# Tuning a minibinder against ribosomal RNA small subunit methyltransferase J

The target was ribosomal RNA small subunit methyltransferase J from Neisseria meningitidis serogroup B.

Target sequence: MTDILIDNTATETVRTLIRAFPLVPVSQPPEQGSYLLAEHDTVSLRLVGEKSSVIVDFASGAAQYRRTKGGGELIAKAVNHTAHPTVWDATAGLGRDSFVLASLGLAVTAFEQHPAVACLLSDGIRRALLNPETQNTAAHINLHFGNAAEQMPALVQTQGKPDIVYLDPMYPERRKSAAVKKEMTYFHRLVGEAQDEAALLHTARQTAKKRVVVKRPRLGEHLAGQDPAYQYTGKSTRFDVYLPYGTDKG

Starting binder: SYEEVFFKISNVLYKYQKILGEEVPDIYEELFEEYEKLPIDEENKEELGEDFYEKIKKKLKEKL

The two are predicted to dock like this:
């Protein structure tokens, strides 16, 4: 269970948002580990003993740089964005790739199962909807709190299959900037160990109509040791594309 | 089986990409759009899948 410290400055909007997630209110920071902090109009992730925090902020300069210079062309090819596919991001995390996909004009359904991460992302999307620079992009994202492998079958029954299932199984990249490295450290301590890769890929291939797109480090191993059908390889990043198990018209 | 057809398709795309590069996904997508429009059902899906596989192989070989 994730602790949340609610400062007396927290807005009613933030207080209402955090009630949607199974968080444990506390009166003071825990003695160790991570916790959420609600203050002013923001939810942040804190690590005891550290001064900095993690906030999902889609309007920040770092987020804008990733959209404009940090690989937007490669992901756009990998999802075949000109066909205007529907996309389900099964491993949304802090929403970086979901936001890039949405900035291409695509409708994105995002899944995040960790209550603290989903809360941070929900708050980041909420704030992005209020900002003129990001509101049109953020409006393309629909966040589902829960396990994607459990929720996608039910969602298919009510909405049909997506064109694309997108996976980024969140393993830390090697060293990057100090800010990015610290954020990945906080995230890793929050969520813990790796997902069951084979089950995730299997469910994704059952769900997608056209492609399963998997983000990898350029030199990373294939997900679950399974060869893709084809790849788009960039300078530091690679997208492995798997075919669905077959074509259903439903 | 129908799943075996798509396994074969995946393998041939992977092999040819090493030679033809990003042309391979483009060829696949074009042929898939045609395939997707066919009246596929449980009785014909295996046959239509094999036809799709053969069209992919033929198109890739033409590009060599």
């Amino acid at each position: 269970m994730t602790d949340i410290l609610i400062d007396n400055t927290a807005t009613e909007t933030v207080r209402t948002l955090i009630r949607a997630f199974p968080l444990v209110p506390v009166s003071q920071p825990p003695e160790q580990g991570s916790y959420l902090l609600a203050e002013h109009d923001t939810v942040s992730l804190r690590l005891v003993g550290e001064k900095s925090s993690v906030i999902v902020d889609f309007a920040s300069g770092a987020a804008q740089y990733r959209r404009t210079k940090g690989g937007g062309e490669l992901i756009a090819k990998a999802v075949n964005h000109t066909a205007h596919p529907t996309v389900w991001d099964a491993t949304a995390g802090l929403g970086r790739d979901s936001f890039v996909l949405a900035s291409l004009g695509l409708a994105v359904t995002a899944f995040e199962q960790h209550p603290a991460v989903a809360c941070l992302l929900s708050d980041g999307i909420r704030r992005a909807l209020l900002n003129p620079e990001t509101q049109n992009t953020a409006a393309h994202i629909n966040l589902h709190f829960g396990n994607a492998a459990e929720q996608m079958p039910a969602l298919v029954q009510t909405q049909g299959k997506p064109d694309i299932v997108y996976l980024d199984p969140m393993y830390p990249e090697r060293r990057k900037s100090a800010a990015v490295k610290k954020e990945m450290t906080y995230f890793h301590r929050l969520v813990g160990e790796a997902q069951d890769e084979a089950a995730l890929l299997h469910t994704a291939r059952q769900t997608a109509k056209k492609r399963v797109v998997v983000k990898r480090p350029r030199l990373g191993e294939h997900l679950a040791g399974q060869d893709p059908a084809y790849q788009y390889t960039g300078k530091s990043t690679r997208f492995d594309v798997y075919l669905p198990y077959g074509t259903d018209k439903g | 089986s129908y799943e075996e057809v798509f396994f074969k398709i995946s393998n041939v795309l992977y092999k040819y990409q090493k030679i033809l590069g990003e042309e391979v996904p483009d060829i696949y997508e074009e042929l898939f759009e045609e395939y997707e429009k066919l009246p596929i059902d449980e009785e014909n899906k295996e046959e239509l899948g094999e036809d799709f596989y053969e069209k992919i192989k033929k198109k890739l070989k033409e590009k060599l």

All structures and changes in binding were computed, and none was checked by experiment.

## Trial 1: F6V and Y14F

In the binder's first helix, F6 rested on target G246, while Y14 lay against target D227, P228 and A229 and shared a backbone hydrogen bond with A229. Predicted affinity was essentially unchanged, and the starting design remained the template.

V6 only brushed the target. F14 kept the tyrosine's contacts and added target Q231, suggesting that the hydroxyl was dispensable, although the two substitutions could have offset each other.

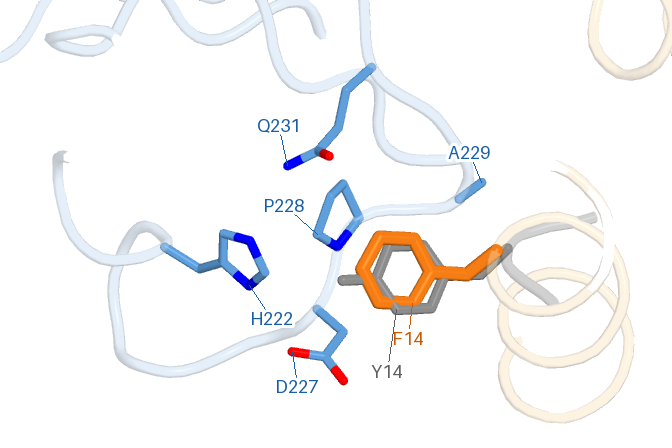
Y14F beside target H222, D227, P228, A229 and Q231, with the old side chain gray, the new one orange and target residues blue. The close-ups each come from a single predicted structure, whose polar contacts are dashed; a bond that most other predictions lack is treated as absent in the text.

## Trial 2: F7E, E29L and F32Y

F7, in the first helix, had no consistent partner. In the second helix, E29 formed a salt bridge with target R211, and F32 leaned on target T247. Predicted affinity rose, and this variant became the template.

E7 formed a salt bridge with target R205, and binder E36 gained one with target K210. L29 grazed target R211 and its surroundings, and Y32 grazed target K209 and K210. The new charge pairs plausibly outweighed the lost one, but no single substitution can be credited.

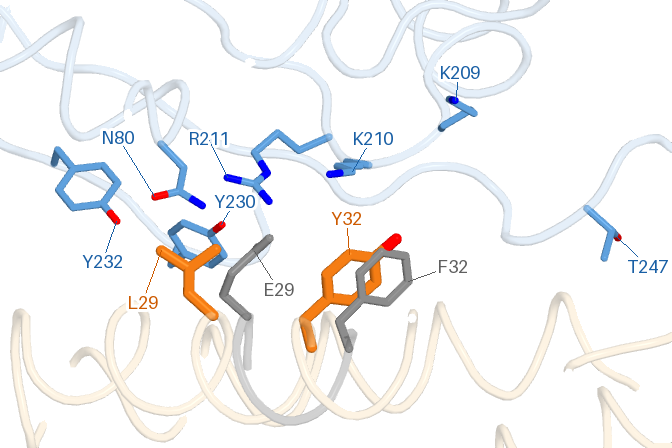
E29L and F32Y near target N80, K209, K210, R211 and T247.

## Trial 3: E22K and L29D

E22, in the second helix, paired with target K77, while L29 lightly touched target N80, R211, Y230 and Y232. Predicted affinity fell sharply, so the template was kept.

K22 found no stable partner, while D29 restored the salt bridge to target R211. Placing a positive charge near target K77 was a likely cost, and the recovered bridge did not rescue the variant.

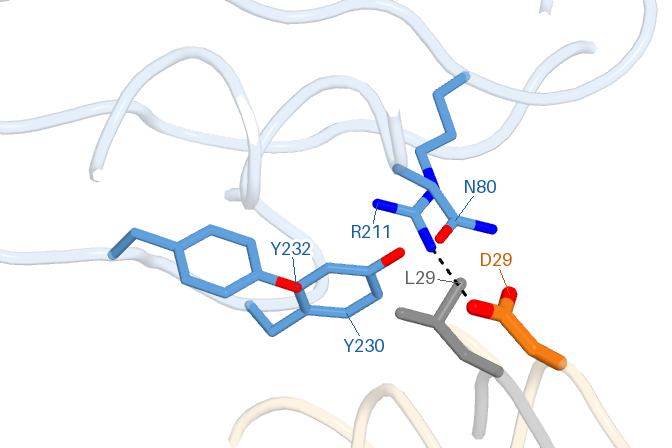
L29D among target N80, R211, Y230 and Y232.

## Trial 4: Y14R and Q17L

Y14 lay against target H222, D227 and P228. One turn along the helix, Q17 rested on target Y230 and hydrogen-bonded to the backbone of target Q231. Replacing both brought a large fall in predicted affinity, and neither substitution was kept.

The variant could not be placed reliably on the target, so its contacts offered no explanation. Losing an aromatic ring and a hydrogen-bonding amide together may have removed an anchor.

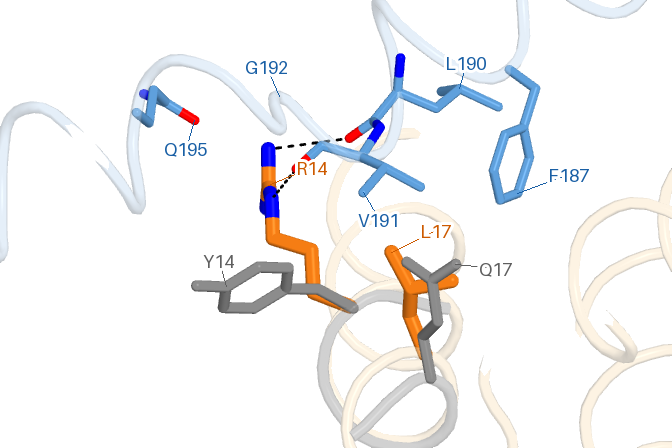
Y14R and Q17L near target F187, L190, V191 and Q195, with the template overlaid on the variant's pose.

## Trial 5: F6A, E7D and S10D

Along the first helix, F6 contacted target G246, E7 paired with target R205, and S10 sat against target A229. Predicted affinity dropped steeply, leaving the template in place.

No trustworthy binding arrangement emerged. Burying a charge in place of the small, neutral serine could have been costly, as could removing the ring or shortening the glutamate.

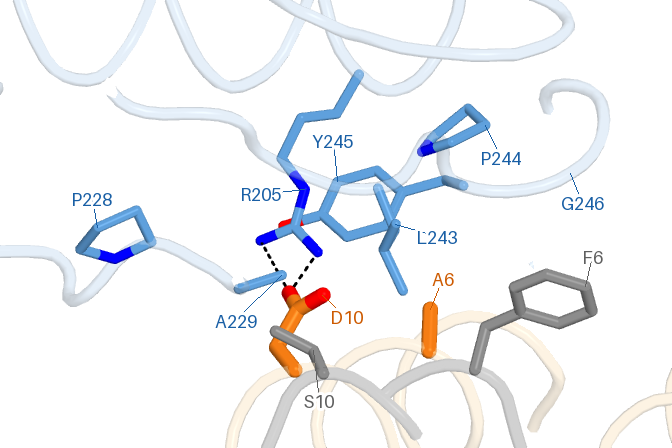
S10D and F6A with target R205, A229, L243 and G246.

## Trial 6: E7F and E22L

The binder's E7 and E22 formed salt bridges with target R205 and K77, respectively. With hydrophobic residues at both positions, predicted affinity fell far below that of the template, which was retained.

The binder's position became uncertain. Neither replacement could form a salt bridge, but the starting design had docked with F7, which points toward E22L or the combination as the problem.

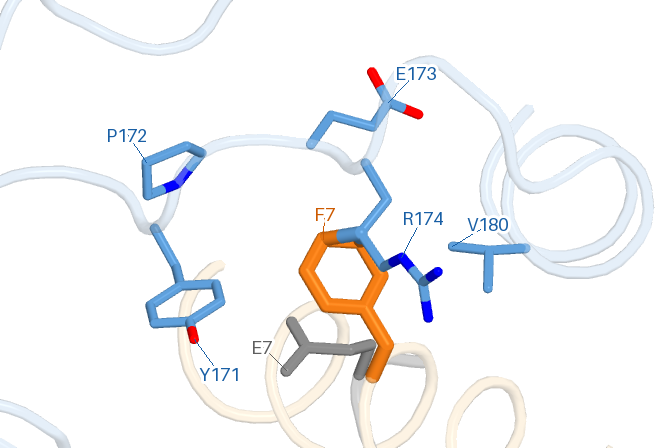
E7F near target Y171, P172, E173, R174 and V180, with the template superimposed on the variant.

## Trial 7: Y14F and P25Y

Y14 contacted target H222, D227 and P228, while P25, in the second helix, nestled against target Y230 and Y232. The pair caused a steep fall in predicted affinity and was set aside.

The modelled complex was too uncertain to interpret. Because Y14F had been tolerated in trial 1, P25Y was the likelier cause: a tyrosine may not fit where compact proline met two target rings.

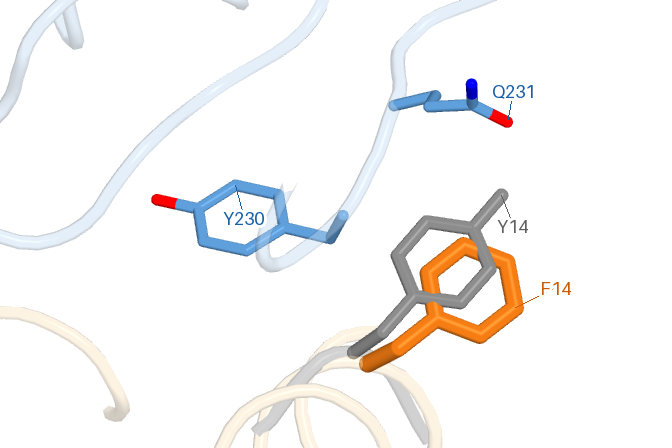
Y14F near target Y230 and Q231, with the template aligned to the variant's pose.

## Trial 8: Y2L, E3T and S10L

Near the binder's N-terminus, Y2 rested on target G246 and T247, and E3 skimmed target T247, D248 and K249. S10 touched target A229. Predicted affinity fell heavily, and the template stayed.

There was no dependable placement from which to read contacts. As in trial 5, a larger residue had replaced S10, so crowding was possible, though losing the Y2 ring could also have mattered.

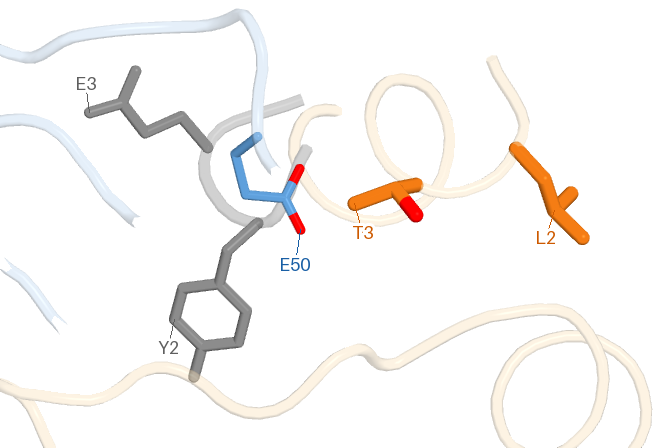
E3T and Y2L near target E50, with the template overlaid on the variant.

## Trial 9: Y14W

Y14 lay against target H222, D227 and P228, with its backbone bonded to that of target A229. Tryptophan raised predicted affinity, giving a new template.

W14 kept those interactions, spread onto target A229, Y230 and Q231, and hydrogen-bonded to target D227. Among the gains elsewhere, binder K45 paired with target D248. As the only substitution, Y14W accounted for the rise, perhaps because its broad ring suited this loop surface.

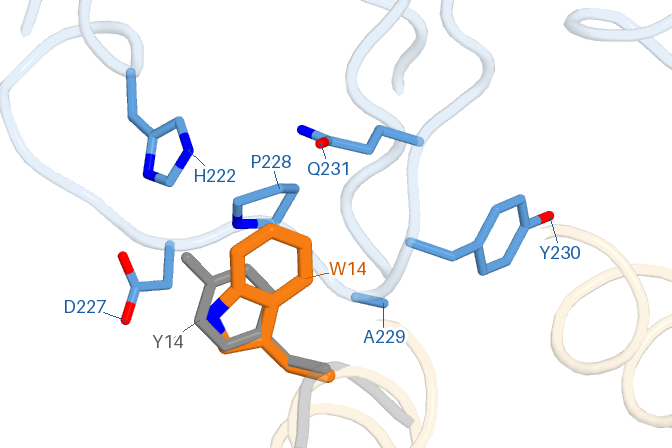
Y14W against target H222 and D227 through Q231.

## Trial 10: W14F and E22D

W14 covered target H222 and D227 through Q231, while E22 paired with target K77 and touched target Y232. Predicted affinity rose, and both substitutions entered the template.

F14 held on to target H222, D227 and P228 and the backbone bond to target A229, but lost the hydrogen bond to D227. D22 kept the salt bridge. Binder F6 gained contact with target L243, and binder S10 with target A229. The smaller pair may have let the helices settle better, so the tryptophan's extra contacts were apparently not essential.

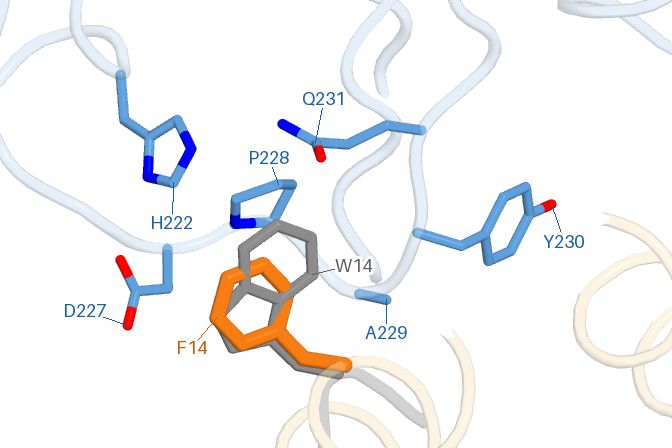
W14F beside target H222 and D227 through Q231.

## Trial 11: E7D, S10F and K55A

E7 paired with target R205, and S10 sat against target A229 and L243. K55, in the third helix, had no regular target contact. A large fall in predicted affinity followed, and the template was unchanged.

The binder found no convincing position. Phenylalanine may have been too bulky for the serine's space, consistent with trials 5 and 8. However, E7D also appeared in trial 5 and could have contributed.

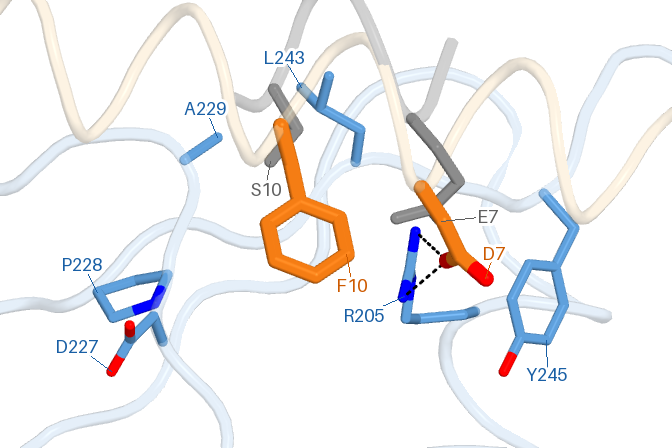
S10F and E7D near target R205, A229, L243 and Y245.

## Trial 12: S1M, Q17N and Y32S

S1 had no lasting partner, Q17 touched target Y230 and bonded to the backbone of target Q231, and Y32 leaned on target K210. Predicted affinity fell, so these substitutions were dropped.

N17 preserved both of the glutamine's interactions, while M1 and S32 made no steady contact. Binder S10 lost target A229, and binder Y28 lost target Y230. Either the missing ring or a shift to accommodate the shorter amide might explain the fall.

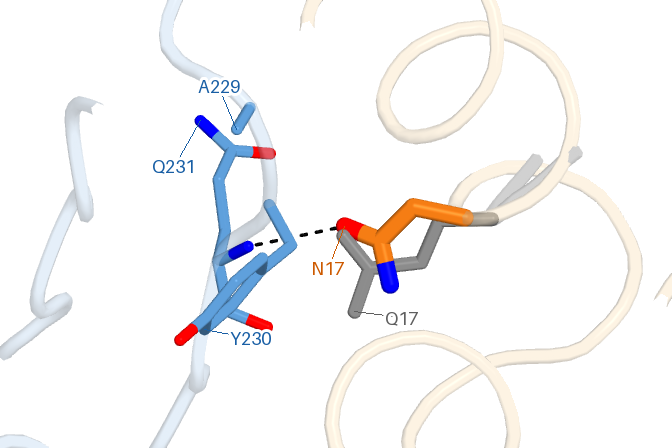
Q17N with target A229, Y230 and Q231.

## Trial 13: N11D and K45Y

N11, in the first helix, made no persistent contact, and K45, in the third, just reached target T247. The variant's predicted affinity was lower, and the template stood.

D11 remained unpartnered, while Y45 settled onto target T247. Binder E42 gained a salt bridge with target K249, but binder S10 lost target L243. These mixed changes did not clearly explain the result.

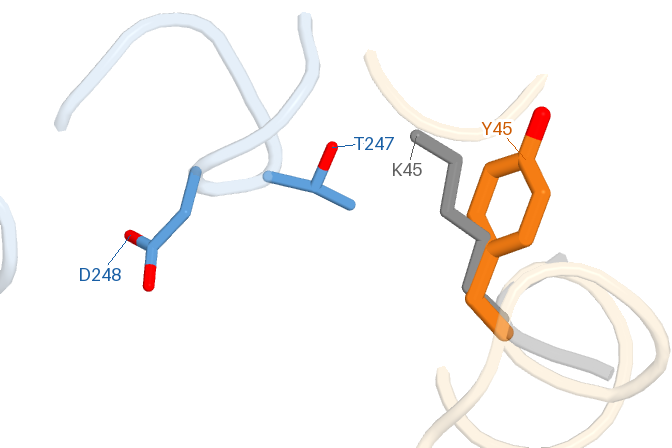
K45Y beside target T247 and D248.

## Trial 14: Q17Y

Q17 lay on target Y230 and hydrogen-bonded to the backbone of target Q231. This substitution alone sent predicted affinity sharply down and was not adopted.

Y17 kept both interactions and added packing against target Q231. Farther along the helix, however, binder Y2, F6 and S10 lost contact with target G246, L243 and A229, respectively. The bulky ring may have levered the helix out of its seat despite a good local fit.

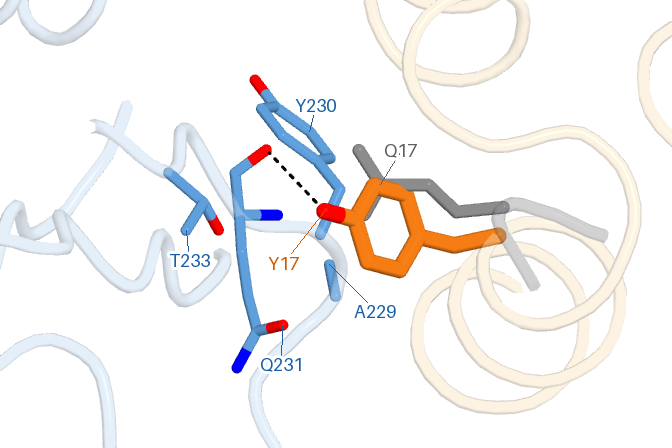
Q17Y near target A229, Y230, Q231 and T233.

## Trial 15: E7Q, D22T and K45G

E7 and D22 paired with target R205 and K77, and K45 brushed target T247. Predicted affinity declined, and the template was retained.

Q7 only grazed target R205, while T22 and G45 had no stable partners. Losing both salt bridges was the likely cost, although glycine could also have destabilized the third helix.

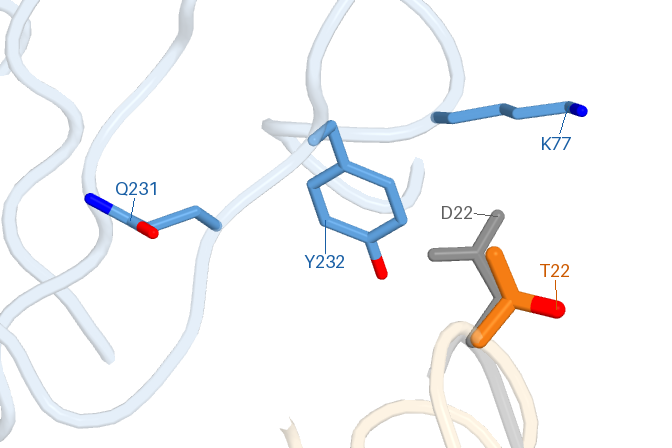
D22T with target K77, Q231 and Y232.

## What the predictions favor

The best design came from trial 10. It differed from the start by F7E, Y14F, E22D, E29L and F32Y, and had much higher predicted affinity and a confidently modelled interface.

Final binder: SYEEVFEKISNVLFKYQKILGDEVPDIYLELYEEYEKLPIDEENKEELGEDFYEKIKKKLKEKL

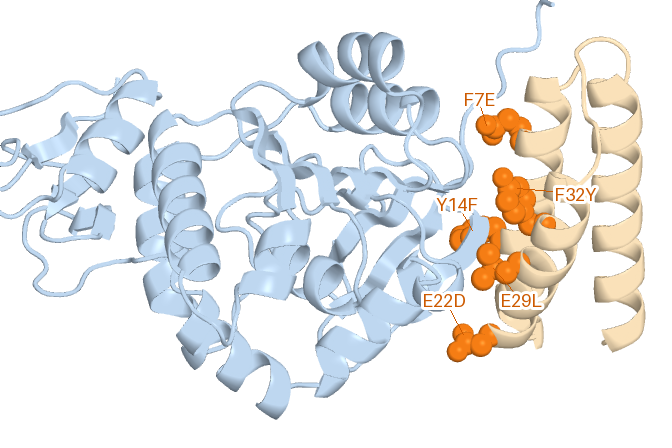
The final complex, with the target pale blue, the binder pale orange and side chains that differ from the start shown as orange spheres.

The predictions favor a first helix seated closely against target A229 and L243 through binder F6, I9, S10 and L13. They prefer an aromatic ring at binder position 14, against target H222, D227 and P228, and glutamine at position 17, bonding to the backbone of target Q231. On the second helix, the favored design places compact P25 against target Y230 and Y232, with binder Y28, L29 and Y32 extending the packing.

Around this core, the predictions favor acidic binder residues facing basic target ones: E7 with R205, D22 with K77, and E36 with K210.

The clearest thing to avoid is tyrosine at binder position 17. Larger residues at 10 or 25 and loss of the negative charge at 7 or 22 also look unfavorable, though each was tested only alongside other substitutions.